The target is an endonuclease from Candidatus Nealsonbacteria.

Target sequence: MKEKLNVAREKLLGLYGIGPETADTILLYALDRPTFVIDAYTQKLVKKEKIAKNLEYNYLKQLFEENLPKDTILFQSFHTLIIVDQKGREGSMMRIV

Our starting antibody Fv, with its heavy (H:) and light (L:) chains each numbered sequentially: VH: EVQLVQSGPELKKPGASVKVSCKASGYTFTESDINWVRQAPGQGLEWMGWINPKTGETTYADDFKGRFVFSLDTSVSTAYLQISSLKAEDTAVYYCERYDYDDNWGQGTLVTVSS VL: DIQVTQSPSSLSASVGDRVTITCITSTDPAPFINWYQQKPGKVPKLLISGDDDLEPGVPSRFSGSGSGTDFTLTISSLQPEDVATYYCLQLQGTRKTFGQGTKVEIK

Folding the sequences together gives this model.
């Protein structure tokens, strides 16, 4: 049986060494629950593209969740694309002469 | 105008508890996290964690897991820091802080723990 | 474990001097750094957010920069009112970590 998202998240946060980012990653990717993950790559994209000045986790999580359809696959795809884009740019910067 | 007004100074004995309040005004209380920051006398700033007023969720820095508890009363736009089993090393100024478009700090609450 | 090393711990400079304060982080990918000023007996004041965004009302002699793990706060021409302790704050994901602080004094 599926627990409510907030109850599942609270249980994960109660585990040793599990913070909000890790809990959201587990919920999104392992448990297929529609919660958006904010990591350092997301924050870098937001800063670079001037999406918001406020880079705090909960502010950005709310910003993305309110402006995207609440859809697990969409959240997974969007978060993955952010990581791939940011890592690709890091590789490109290393090759630029 | 945004204000964070904290409760007054506290003098406590070791082993007691204290509850510091932080009353917010001038913005929608549920739209910004409340951070707590400690500064022991003559020392630097230490981030203790945050509480999300929209969800009640908390995160604590590693050194503040245990005796430190954040809570809320959204009906009066107030955040609380409770410290149990007070130790002399808990003597510090405790700040609440909120960031959105502006950065706002409470005036600080001095908690003194002395036998 | 997130670590932030702020240096120097203190400095003394003359009015008009260029002052540089450094924060070095241990995280990958690198976090963002905020810079705070705290004058004696006052609450901290945010100067720079997101590495390099000057907060409203902050004098233009303050600037932030950095890349990778090295971040700096620069005061281009130190003024008497800049006597304070300066803190970097590392912001990455859900966590924040203050540097140890840099006390700035006038010679």
């Amino acid at each position: 049986m599926k627990e409510k998202l907030n109850v599942a998240r609270e249980k994960l946060l109660g585990l040793y060494g599990i913070g909000p980012e890790t809990a959201d990653t587990i919920l999104l990717y392992a448990l297929d629950r529609p919660t958006f993950v904010i990591d350092a790559y997301t924050q870098k994209l937001v800063k670079k593209e001037k999406i918001a000045k406020n880079l705090e986790y909960n502010y950005l999580k709310q910003l993305f969740e309110e402006n995207l359809p609440k859809d697990t696959i969409l959240f997974q795809s969007f978060h993955t694309l952010i990581i791939v884009d940011q890592k690709g740019r890091e590789g490109s910067m290393m090759r630029i002469v | 105008e945004v204000q964070l007004v904290q409760s007054g100074p506290e003098l406590k004995k070791p082993g007691a508890s204290v509850k510091v309040s932080c009353k917010a005004s001038g913005y929608t209380f549920t739209e910004s996290d409340i951070n707590w920051v400690r500064q022991a006398p003559g020392q630097g700033l230490e981030w203790m964690g945050w509480i999300n007023p929209k969800t009640g969720e908390t995160t604590y820095a590693d050194d503040f897991k245990g005796r430190f508890v954040f809570s809320l009363d959204t009906s009066v736009s107030t955040a609380y820091l409770q410290i149990s089993s007070l130790k002399a090393e808990d003597t510090a100024v405790y700040y609440c802080e909120r960031y959105d478009y502006d950065d706002n700090w409470g005036q600080g609450t001095l908690v003194t723990v002395s036998s | 474990d997130i670590q932030v090393t702020q240096s120097p711990s203190s400095l003394s400079a003359s009015v008009g001097d260029r002052v540089t304060i450094t924060c070095i982080t241990s995280t990958d990918p690198a976090p963002f750094i905020n810079w705070y000023q705290q004058k004696p007996g006052k609450v901290p004041k945010l100067l720079i957010s997101g590495d390099d965004d000057l907060e409203p009302g902050v004098p233009s002699r303050f600037s932030g920069s950095g890349s990778g793990t090295d971040f700096t706060l620069t005061i281009s021409s130190l003024q008497p009112e800049d006597v304070a302790t300066y803190y970097c704050l590392q912001l990455q994901g859900t966590r924040k970590t203050f540097g140890q602080g840099t006390k700035v004094e006038i010679k």

Every structure and binding change here is a computer prediction, not an experimental observation.

## Mutant 1

L:p.Pro29Val: no real change in predicted binding. In CDR-L1, the proline rests against the target's helical Ala40 and Tyr41 (target residues carry no prefix). Valine only grazes Ala40, so the proline's packing seems dispensable, although new heavy-chain contacts may compensate. The starting design remains our template, the best design so far.

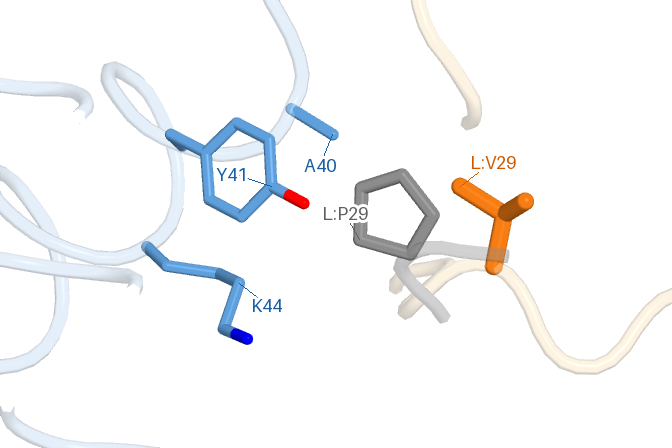
L:p.Pro29Val, with the old side chain gray, the new one orange, and target Ala40, Tyr41 and Lys44 blue. Here and below, any dashes link polar atoms that lie close in one sampled model; only those that persist from model to model count as bonds in the text.

## Mutant 2

The H:p.Asn35Ser/L:p.Leu91Gly change hurts predicted binding. In CDR-L3, L:Leu91 lies against Leu55 in a target loop, while H:Asn35 in CDR-H1 just reaches Glu56. Neither replacement keeps a steady contact, and H:Trp50 shifts from Pro20 and Asn58 to Glu56. Losing the hydrophobic leucine pairing is a plausible cause, but we cannot separate the swaps. We keep neither.

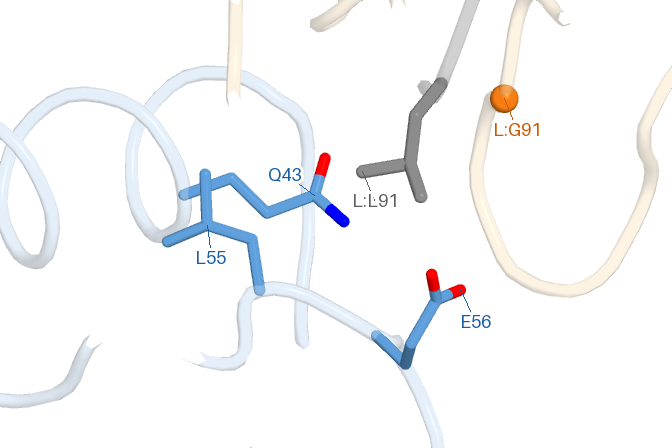
L:p.Leu91Gly beside target Gln43, Leu55 and Glu56.

## Mutant 3

With L:p.Gly93Ser/L:p.Thr94Val, the modelled association with the target seems to improve. Both sit in CDR-L3. Glycine offers only a backbone hydrogen bond to Gln43. Serine keeps it, and its hydroxyl adds bonds to Glu21 and the backbone of Ile38. Valine covers Pro20 and Tyr57 as threonine does, and elsewhere H:Asn35 now bonds to Glu56. The serine's bonds are a tempting explanation, but the credit belongs to the pair. This becomes the template.

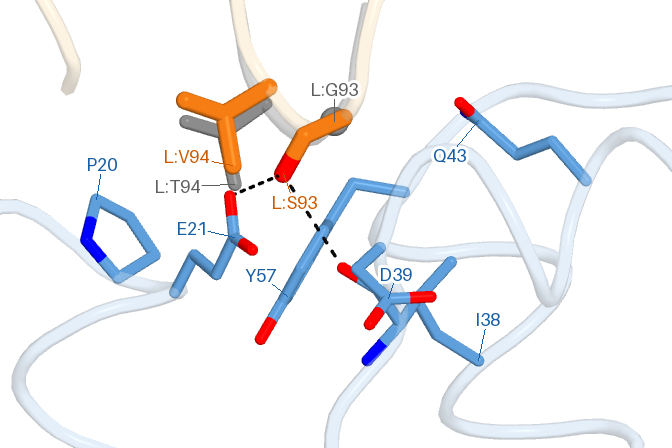
L:p.Gly93Ser/L:p.Thr94Val among target Pro20, Glu21, Ile38, Gln43 and Tyr57.

## Mutant 4

Upon H:p.Asn35His, the complex is predicted to form about as readily. Histidine preserves the asparagine's hydrogen bond to target Glu56 and also leans against that residue. Either side chain can donate a bond to a carboxylate, and the extra bulk apparently adds little. We stay with asparagine.

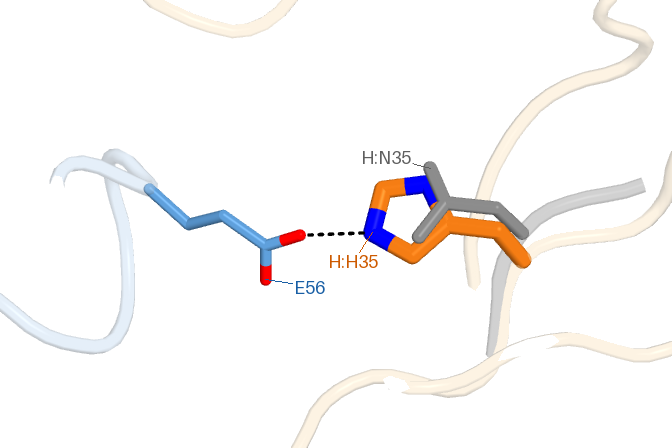
H:p.Asn35His beside target Glu56.

## Mutant 5

L:p.Val94Asp probably leaves the antibody binding more tightly, according to the prediction. Aspartate retains the valine's contacts with Pro20 and Tyr57 and adds a hydrogen bond to the backbone of Glu21.

Why would an acid suit a spot beside another acid? Pro20 and Glu21 begin a target helix, where exposed backbone NH groups tend to welcome a carboxylate. That attraction plausibly outweighs the repulsion. The aspartate joins the template.

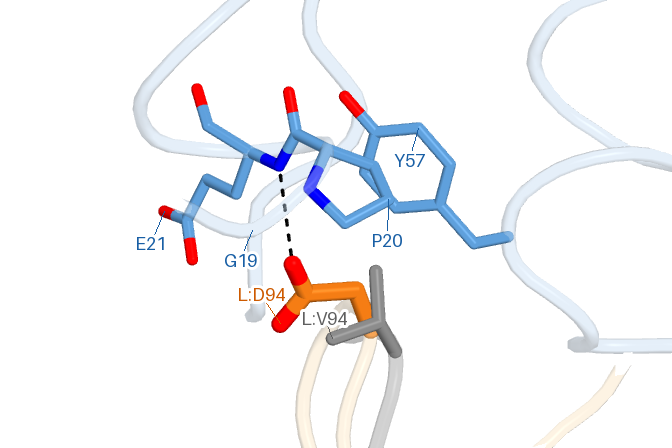
L:p.Val94Asp with target Gly19, Pro20, Glu21 and Tyr57.

## Mutant 6

H:p.Lys54Tyr/L:p.Leu91Ala: a far worse predicted binder. The CDR-H2 lysine hydrogen-bonds to Gln62, which tyrosine merely brushes. Alanine gives up the leucine's hold on Leu55 and scarcely reaches Gln43. Nearby, L:Gln92 and L:Lys96 lose their packing too. Again, shortening L:Leu91 accompanies a setback, which suggests it matters, though the other swap may contribute. The template stands.

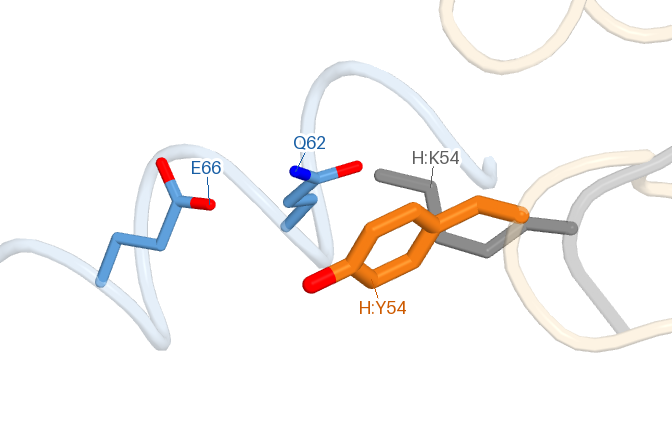
H:p.Lys54Tyr near target Gln62 and Glu66.

## Mutant 7

The H:p.Tyr99Phe change is roughly neutral for computed binding. This CDR-H3 ring sits against Asn54 in the target loop. Phenylalanine stays there, with a backbone hydrogen bond to Asn54 and added packing against Lys53. The hydroxyl seems unnecessary here, but removing it brings no clear gain, so tyrosine stays.

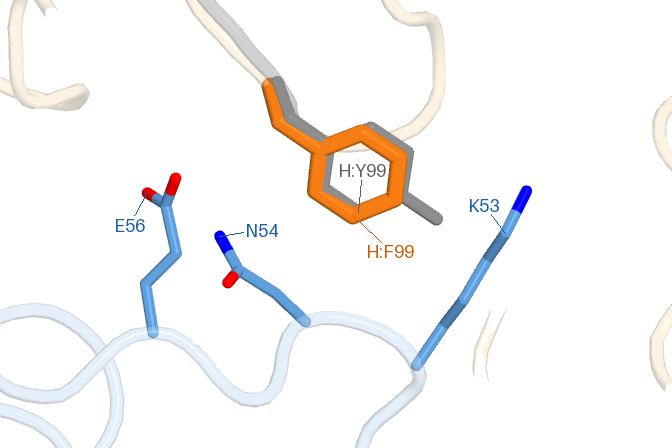
H:p.Tyr99Phe alongside target Lys53, Asn54 and Glu56.

## Mutant 8

With H:p.Thr59His/L:p.Phe32Leu, the predicted association improves. Histidine in CDR-H2 meets Pro20, just as threonine does. Leucine in CDR-L1 keeps the phenylalanine's contacts along the helix at Gln43, Lys44 and Lys47, but lets go of Leu55. Meanwhile, H:Tyr99 gains a hydrogen bond to Lys53 and a backbone bond to Asn54. The local contacts don't explain the gain; perhaps the interface settles differently. Both swaps enter the template.

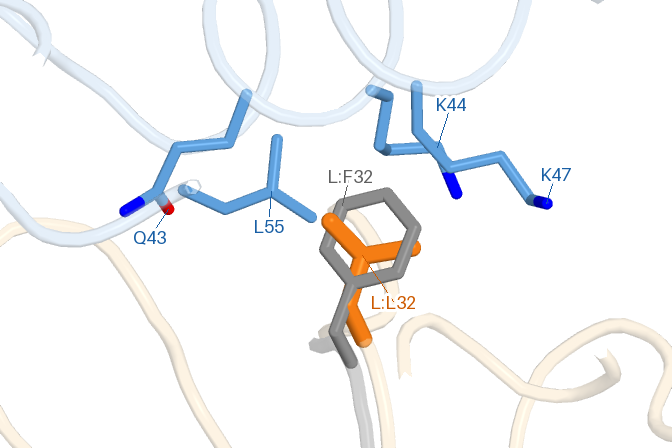
L:p.Phe32Leu with target Gln43, Lys44, Lys47 and Leu55.

## Mutant 9

Upon H:p.Asp33Gly/H:p.Asn52Arg, the complex is expected to form much less readily. H:Asp33, in CDR-H1, nestles against Asn58 and hydrogen-bonds to it. Glycine forfeits all that, although it removes a negative charge near Glu56. In CDR-H2, the asparagine only skims Asn58, and arginine makes just glancing contact with Asn58, Tyr59 and Gln62. H:Tyr99 also loses some of its grip. The missing aspartate, the bulky arginine or both could be responsible. We discard the pair.

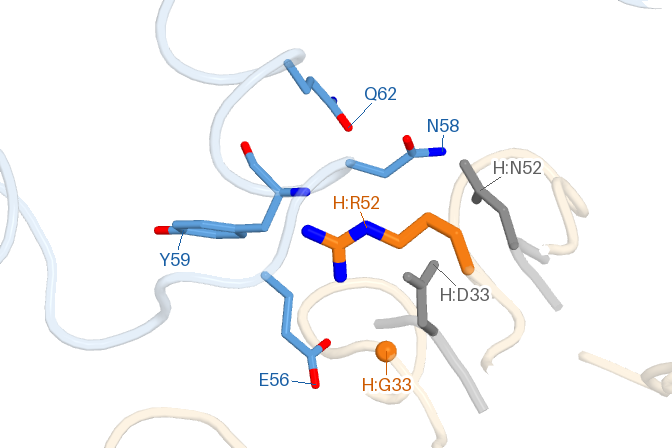
H:p.Asp33Gly/H:p.Asn52Arg near target Glu56, Asn58, Tyr59 and Gln62.

## Mutant 10

H:p.Lys54Gln/H:p.Asp100His probably leaves predicted binding about as tight. In this template the lysine hardly reaches Gln62, whereas glutamine hydrogen-bonds to it. In CDR-H3, histidine settles against Tyr59, which aspartate only grazes. Notice that closer contacts need not pay, possibly because polar groups give up water to make them. The template is unchanged.

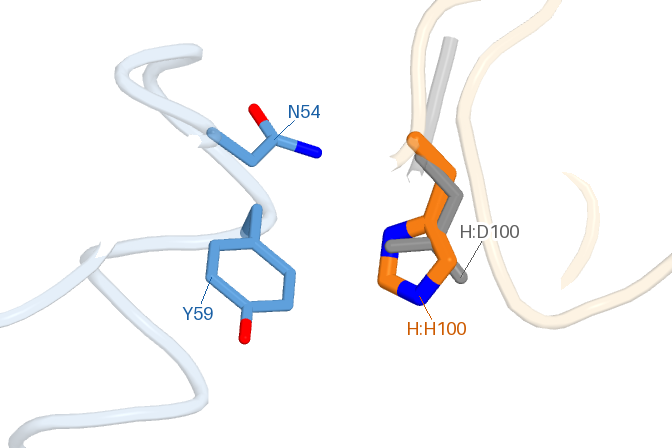
H:p.Asp100His beside target Asn54 and Tyr59.

## Mutant 11

H:p.Tyr101His/L:p.Glu55Asp: essentially no change in modelled binding. The shorter acid in CDR-L2 loses the glutamate's salt bridge to Lys53. Histidine in CDR-H3 loses the tyrosine's faint contact with that same lysine, and the bond from H:Tyr99 goes too. We can infer that holding this loop lysine contributes little. Neither swap is kept.

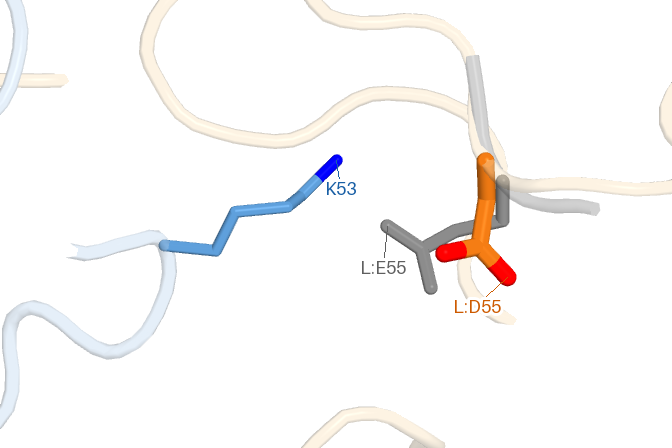
L:p.Glu55Asp near target Lys53.

## Mutant 12

The L:p.Leu32Phe/L:p.Leu91Tyr change is predicted to hurt binding. Restoring phenylalanine restores its contact with Leu55, and tyrosine touches Leu55 as L:Leu91 does. Next door at Glu56, however, the hydrogen bond from H:Asn35 and the packing from L:Lys96 disappear. The rings may crowd this loop, or the reversal may simply undo an earlier benefit. We keep both leucines.

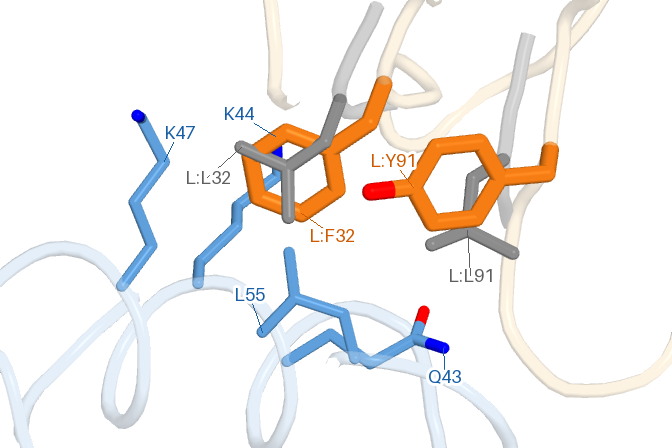
L:p.Leu32Phe/L:p.Leu91Tyr among target Gln43, Lys44, Lys47 and Leu55.

## Mutant 13

With H:p.Asn52Ala, the computed association seems to hold. Asparagine and alanine both make only marginal contact with Asn58, so the amide looks expendable. That hints that mutant 9 suffers from losing H:Asp33 or gaining arginine, more than from losing this asparagine. Our template stays as it is.

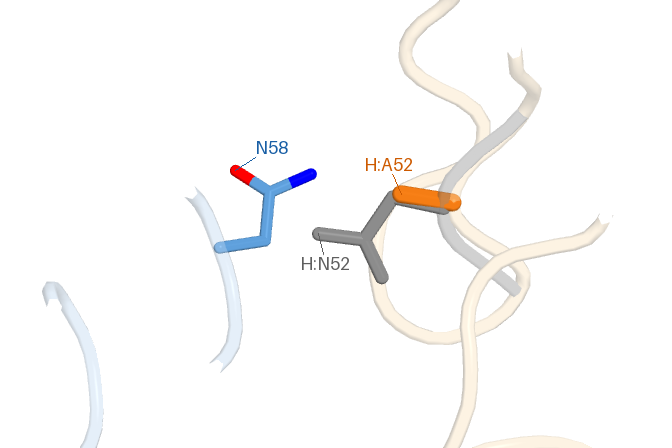
H:p.Asn52Ala beside target Asn58.

## Mutant 14

Upon H:p.Glu57Tyr/H:p.His59Val, the complex is predicted to form less readily. The CDR-H2 glutamate makes a salt bridge with Arg9 and lies against Leu13 on a target helix. Tyrosine spreads over Arg9, Glu10 and Leu13 and bonds to the backbone of Asn6, but has no charge. Valine keeps the histidine's contact with Pro20. The salt bridge may be worth more than the broader packing, though losing histidine could also cost something. We drop both swaps.

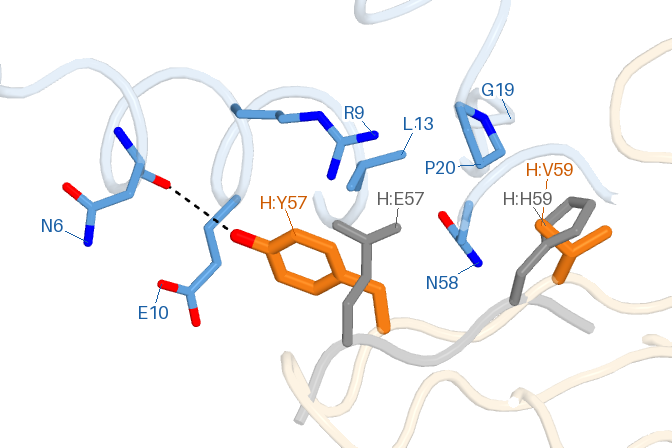
H:p.Glu57Tyr/H:p.His59Val with target Asn6, Arg9, Glu10, Leu13 and Pro20.

## Mutant 15

L:p.Gln92Arg is expected to leave the antibody binding about as tightly. The CDR-L3 glutamine rests on Ala40. Arginine only brushes Ala40 and Gln43, and L:Leu32 slips off Lys44. As in mutant 1, packing around Ala40 seems forgiving. Glutamine remains in the template.

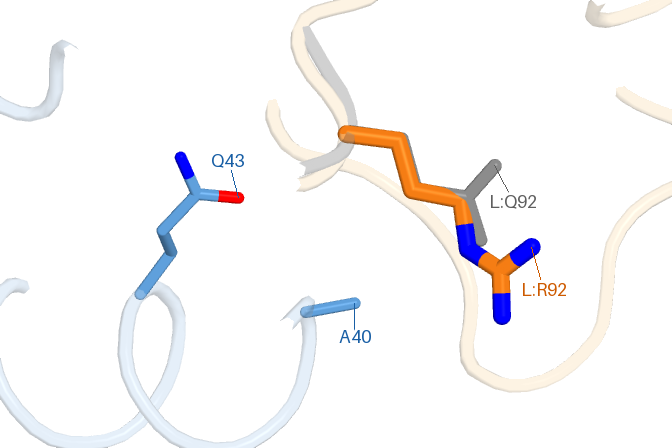
L:p.Gln92Arg near target Ala40 and Gln43.

## Mutant 16

L:p.Ser49Gln/L:p.Ser93Thr: no appreciable change in predicted binding. In the framework, L:Ser49 scarcely reaches Lys53, while the longer glutamine bonds to its backbone and meets Leu55. Threonine keeps the bonds L:Ser93 makes to Glu21 and Gln43 and adds contact with Ala40, but loses the bond to Ile38. Gains and losses may cancel, or each may be small. We keep the serines.

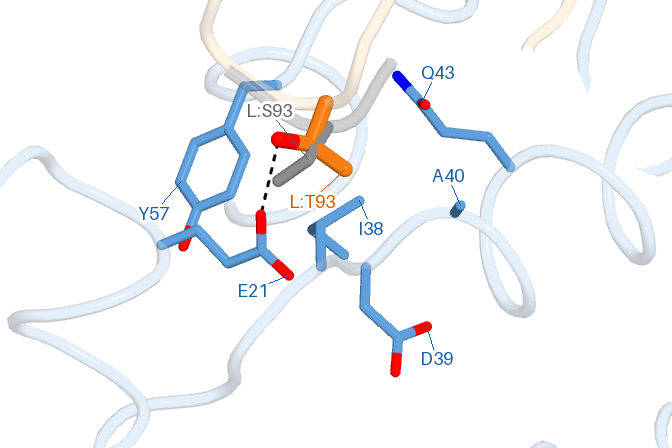
L:p.Ser93Thr among target Glu21, Ile38, Asp39, Ala40 and Gln43.

## Mutant 17

The H:p.Trp50Tyr/L:p.Gly50Ala change is about neutral for modelled binding. Tryptophan in CDR-H2 covers Pro20 and Asn58, whereas the smaller tyrosine only skims them and Tyr57. In CDR-L2, alanine preserves the glycine's backbone bond to Lys47, which needs no side chain. The contacts don't tell us why the looser packing is tolerated. The template carries on unchanged.

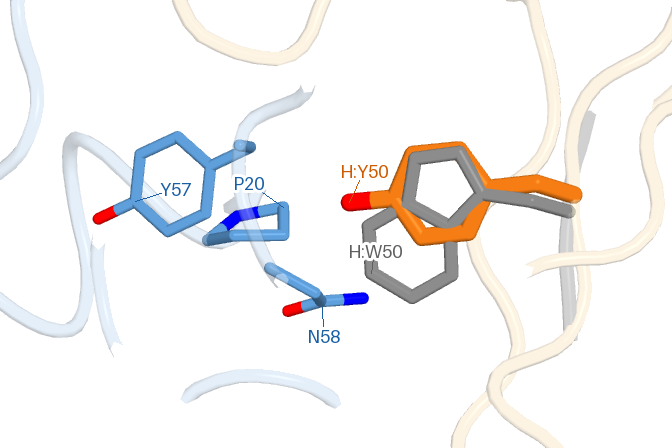
H:p.Trp50Tyr beside target Pro20, Tyr57 and Asn58.

## Mutant 18

With H:p.Asp33Arg/L:p.Ser93Ile, the predicted association deteriorates sharply. In the template, these short polar side chains bond to Asn58 and to Glu21 and Ile38, respectively. The mutant cannot be placed reliably on the target, so we have no new contacts to read. Arginine reverses a charge and adds length, isoleucine removes a hydroxyl and adds bulk, and either might spoil the fit. We take neither.

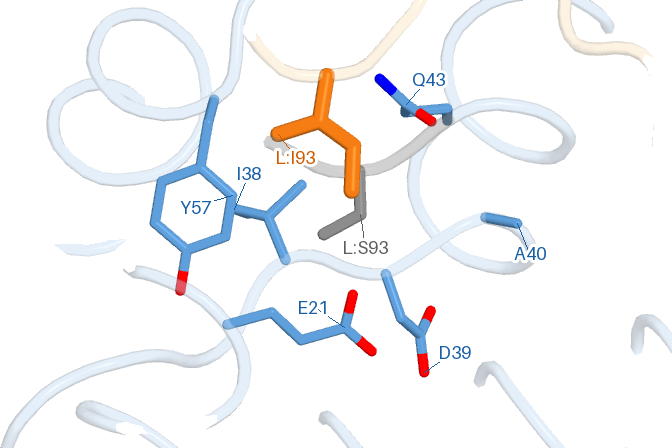
L:p.Ser93Ile with target Glu21, Ile38, Asp39 and Gln43.

## The design and its lessons

The best design is mutant 8, which carries H:p.Thr59His/L:p.Phe32Leu/L:p.Gly93Ser/L:p.Thr94Asp relative to the start. It is predicted to bind far better than the starting antibody, and its interface is modelled with confidence.

Its sequence: VH: EVQLVQSGPELKKPGASVKVSCKASGYTFTESDINWVRQAPGQGLEWMGWINPKTGETHYADDFKGRFVFSLDTSVSTAYLQISSLKAEDTAVYYCERYDYDDNWGQGTLVTVSS VL: DIQVTQSPSSLSASVGDRVTITCITSTDPAPLINWYQQKPGKVPKLLISGDDDLEPGVPSRFSGSGSGTDFTLTISSLQPEDVATYYCLQLQSDRKTFGQGTKVEIK

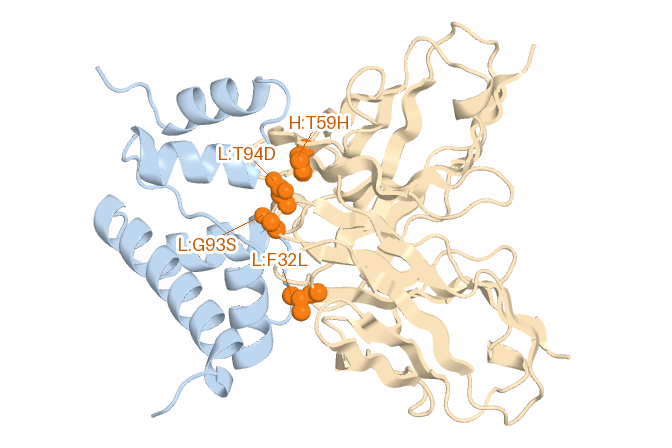
The whole final complex, with the target pale blue, the binder pale orange, and side chains that differ from the start as orange spheres.

So what does this target want? The predictions favor short, polar side chains in CDR-L3. The clearest case is L:Asp94, an improvement on its own, which meets the start of the helix at target Pro20 and Glu21. Beside it, L:Ser93 offers a small hydroxyl to Glu21 and the backbone of Ile38. They also favor, as a pair, H:His59 on Pro20 and the medium-sized hydrophobic L:Leu32 along Gln43, Lys44 and Lys47.

On the evidence of paired swaps, the predictions favor keeping a leucine against Leu55 (L:Leu91), a short hydrogen-bonding partner for Asn58 (H:Asp33) and an acid facing Arg9 (H:Glu57). Salt bridges from L:Asp52 and L:Asp53 to Lys47, and from L:Lys96 to Glu56, also span the interface, though no swap probes them. Extra contact with Lys53, Gln62 or Ala40 appears to buy little.

Finally, with the same caution about pairs, the predictions steer us away from shrinking L:Leu91, putting aromatic rings at both L:Leu32 and L:Leu91, trading the charge of H:Glu57 for packing, or replacing H:Asp33 and L:Ser93 with side chains unlikely to preserve their hydrogen bonds.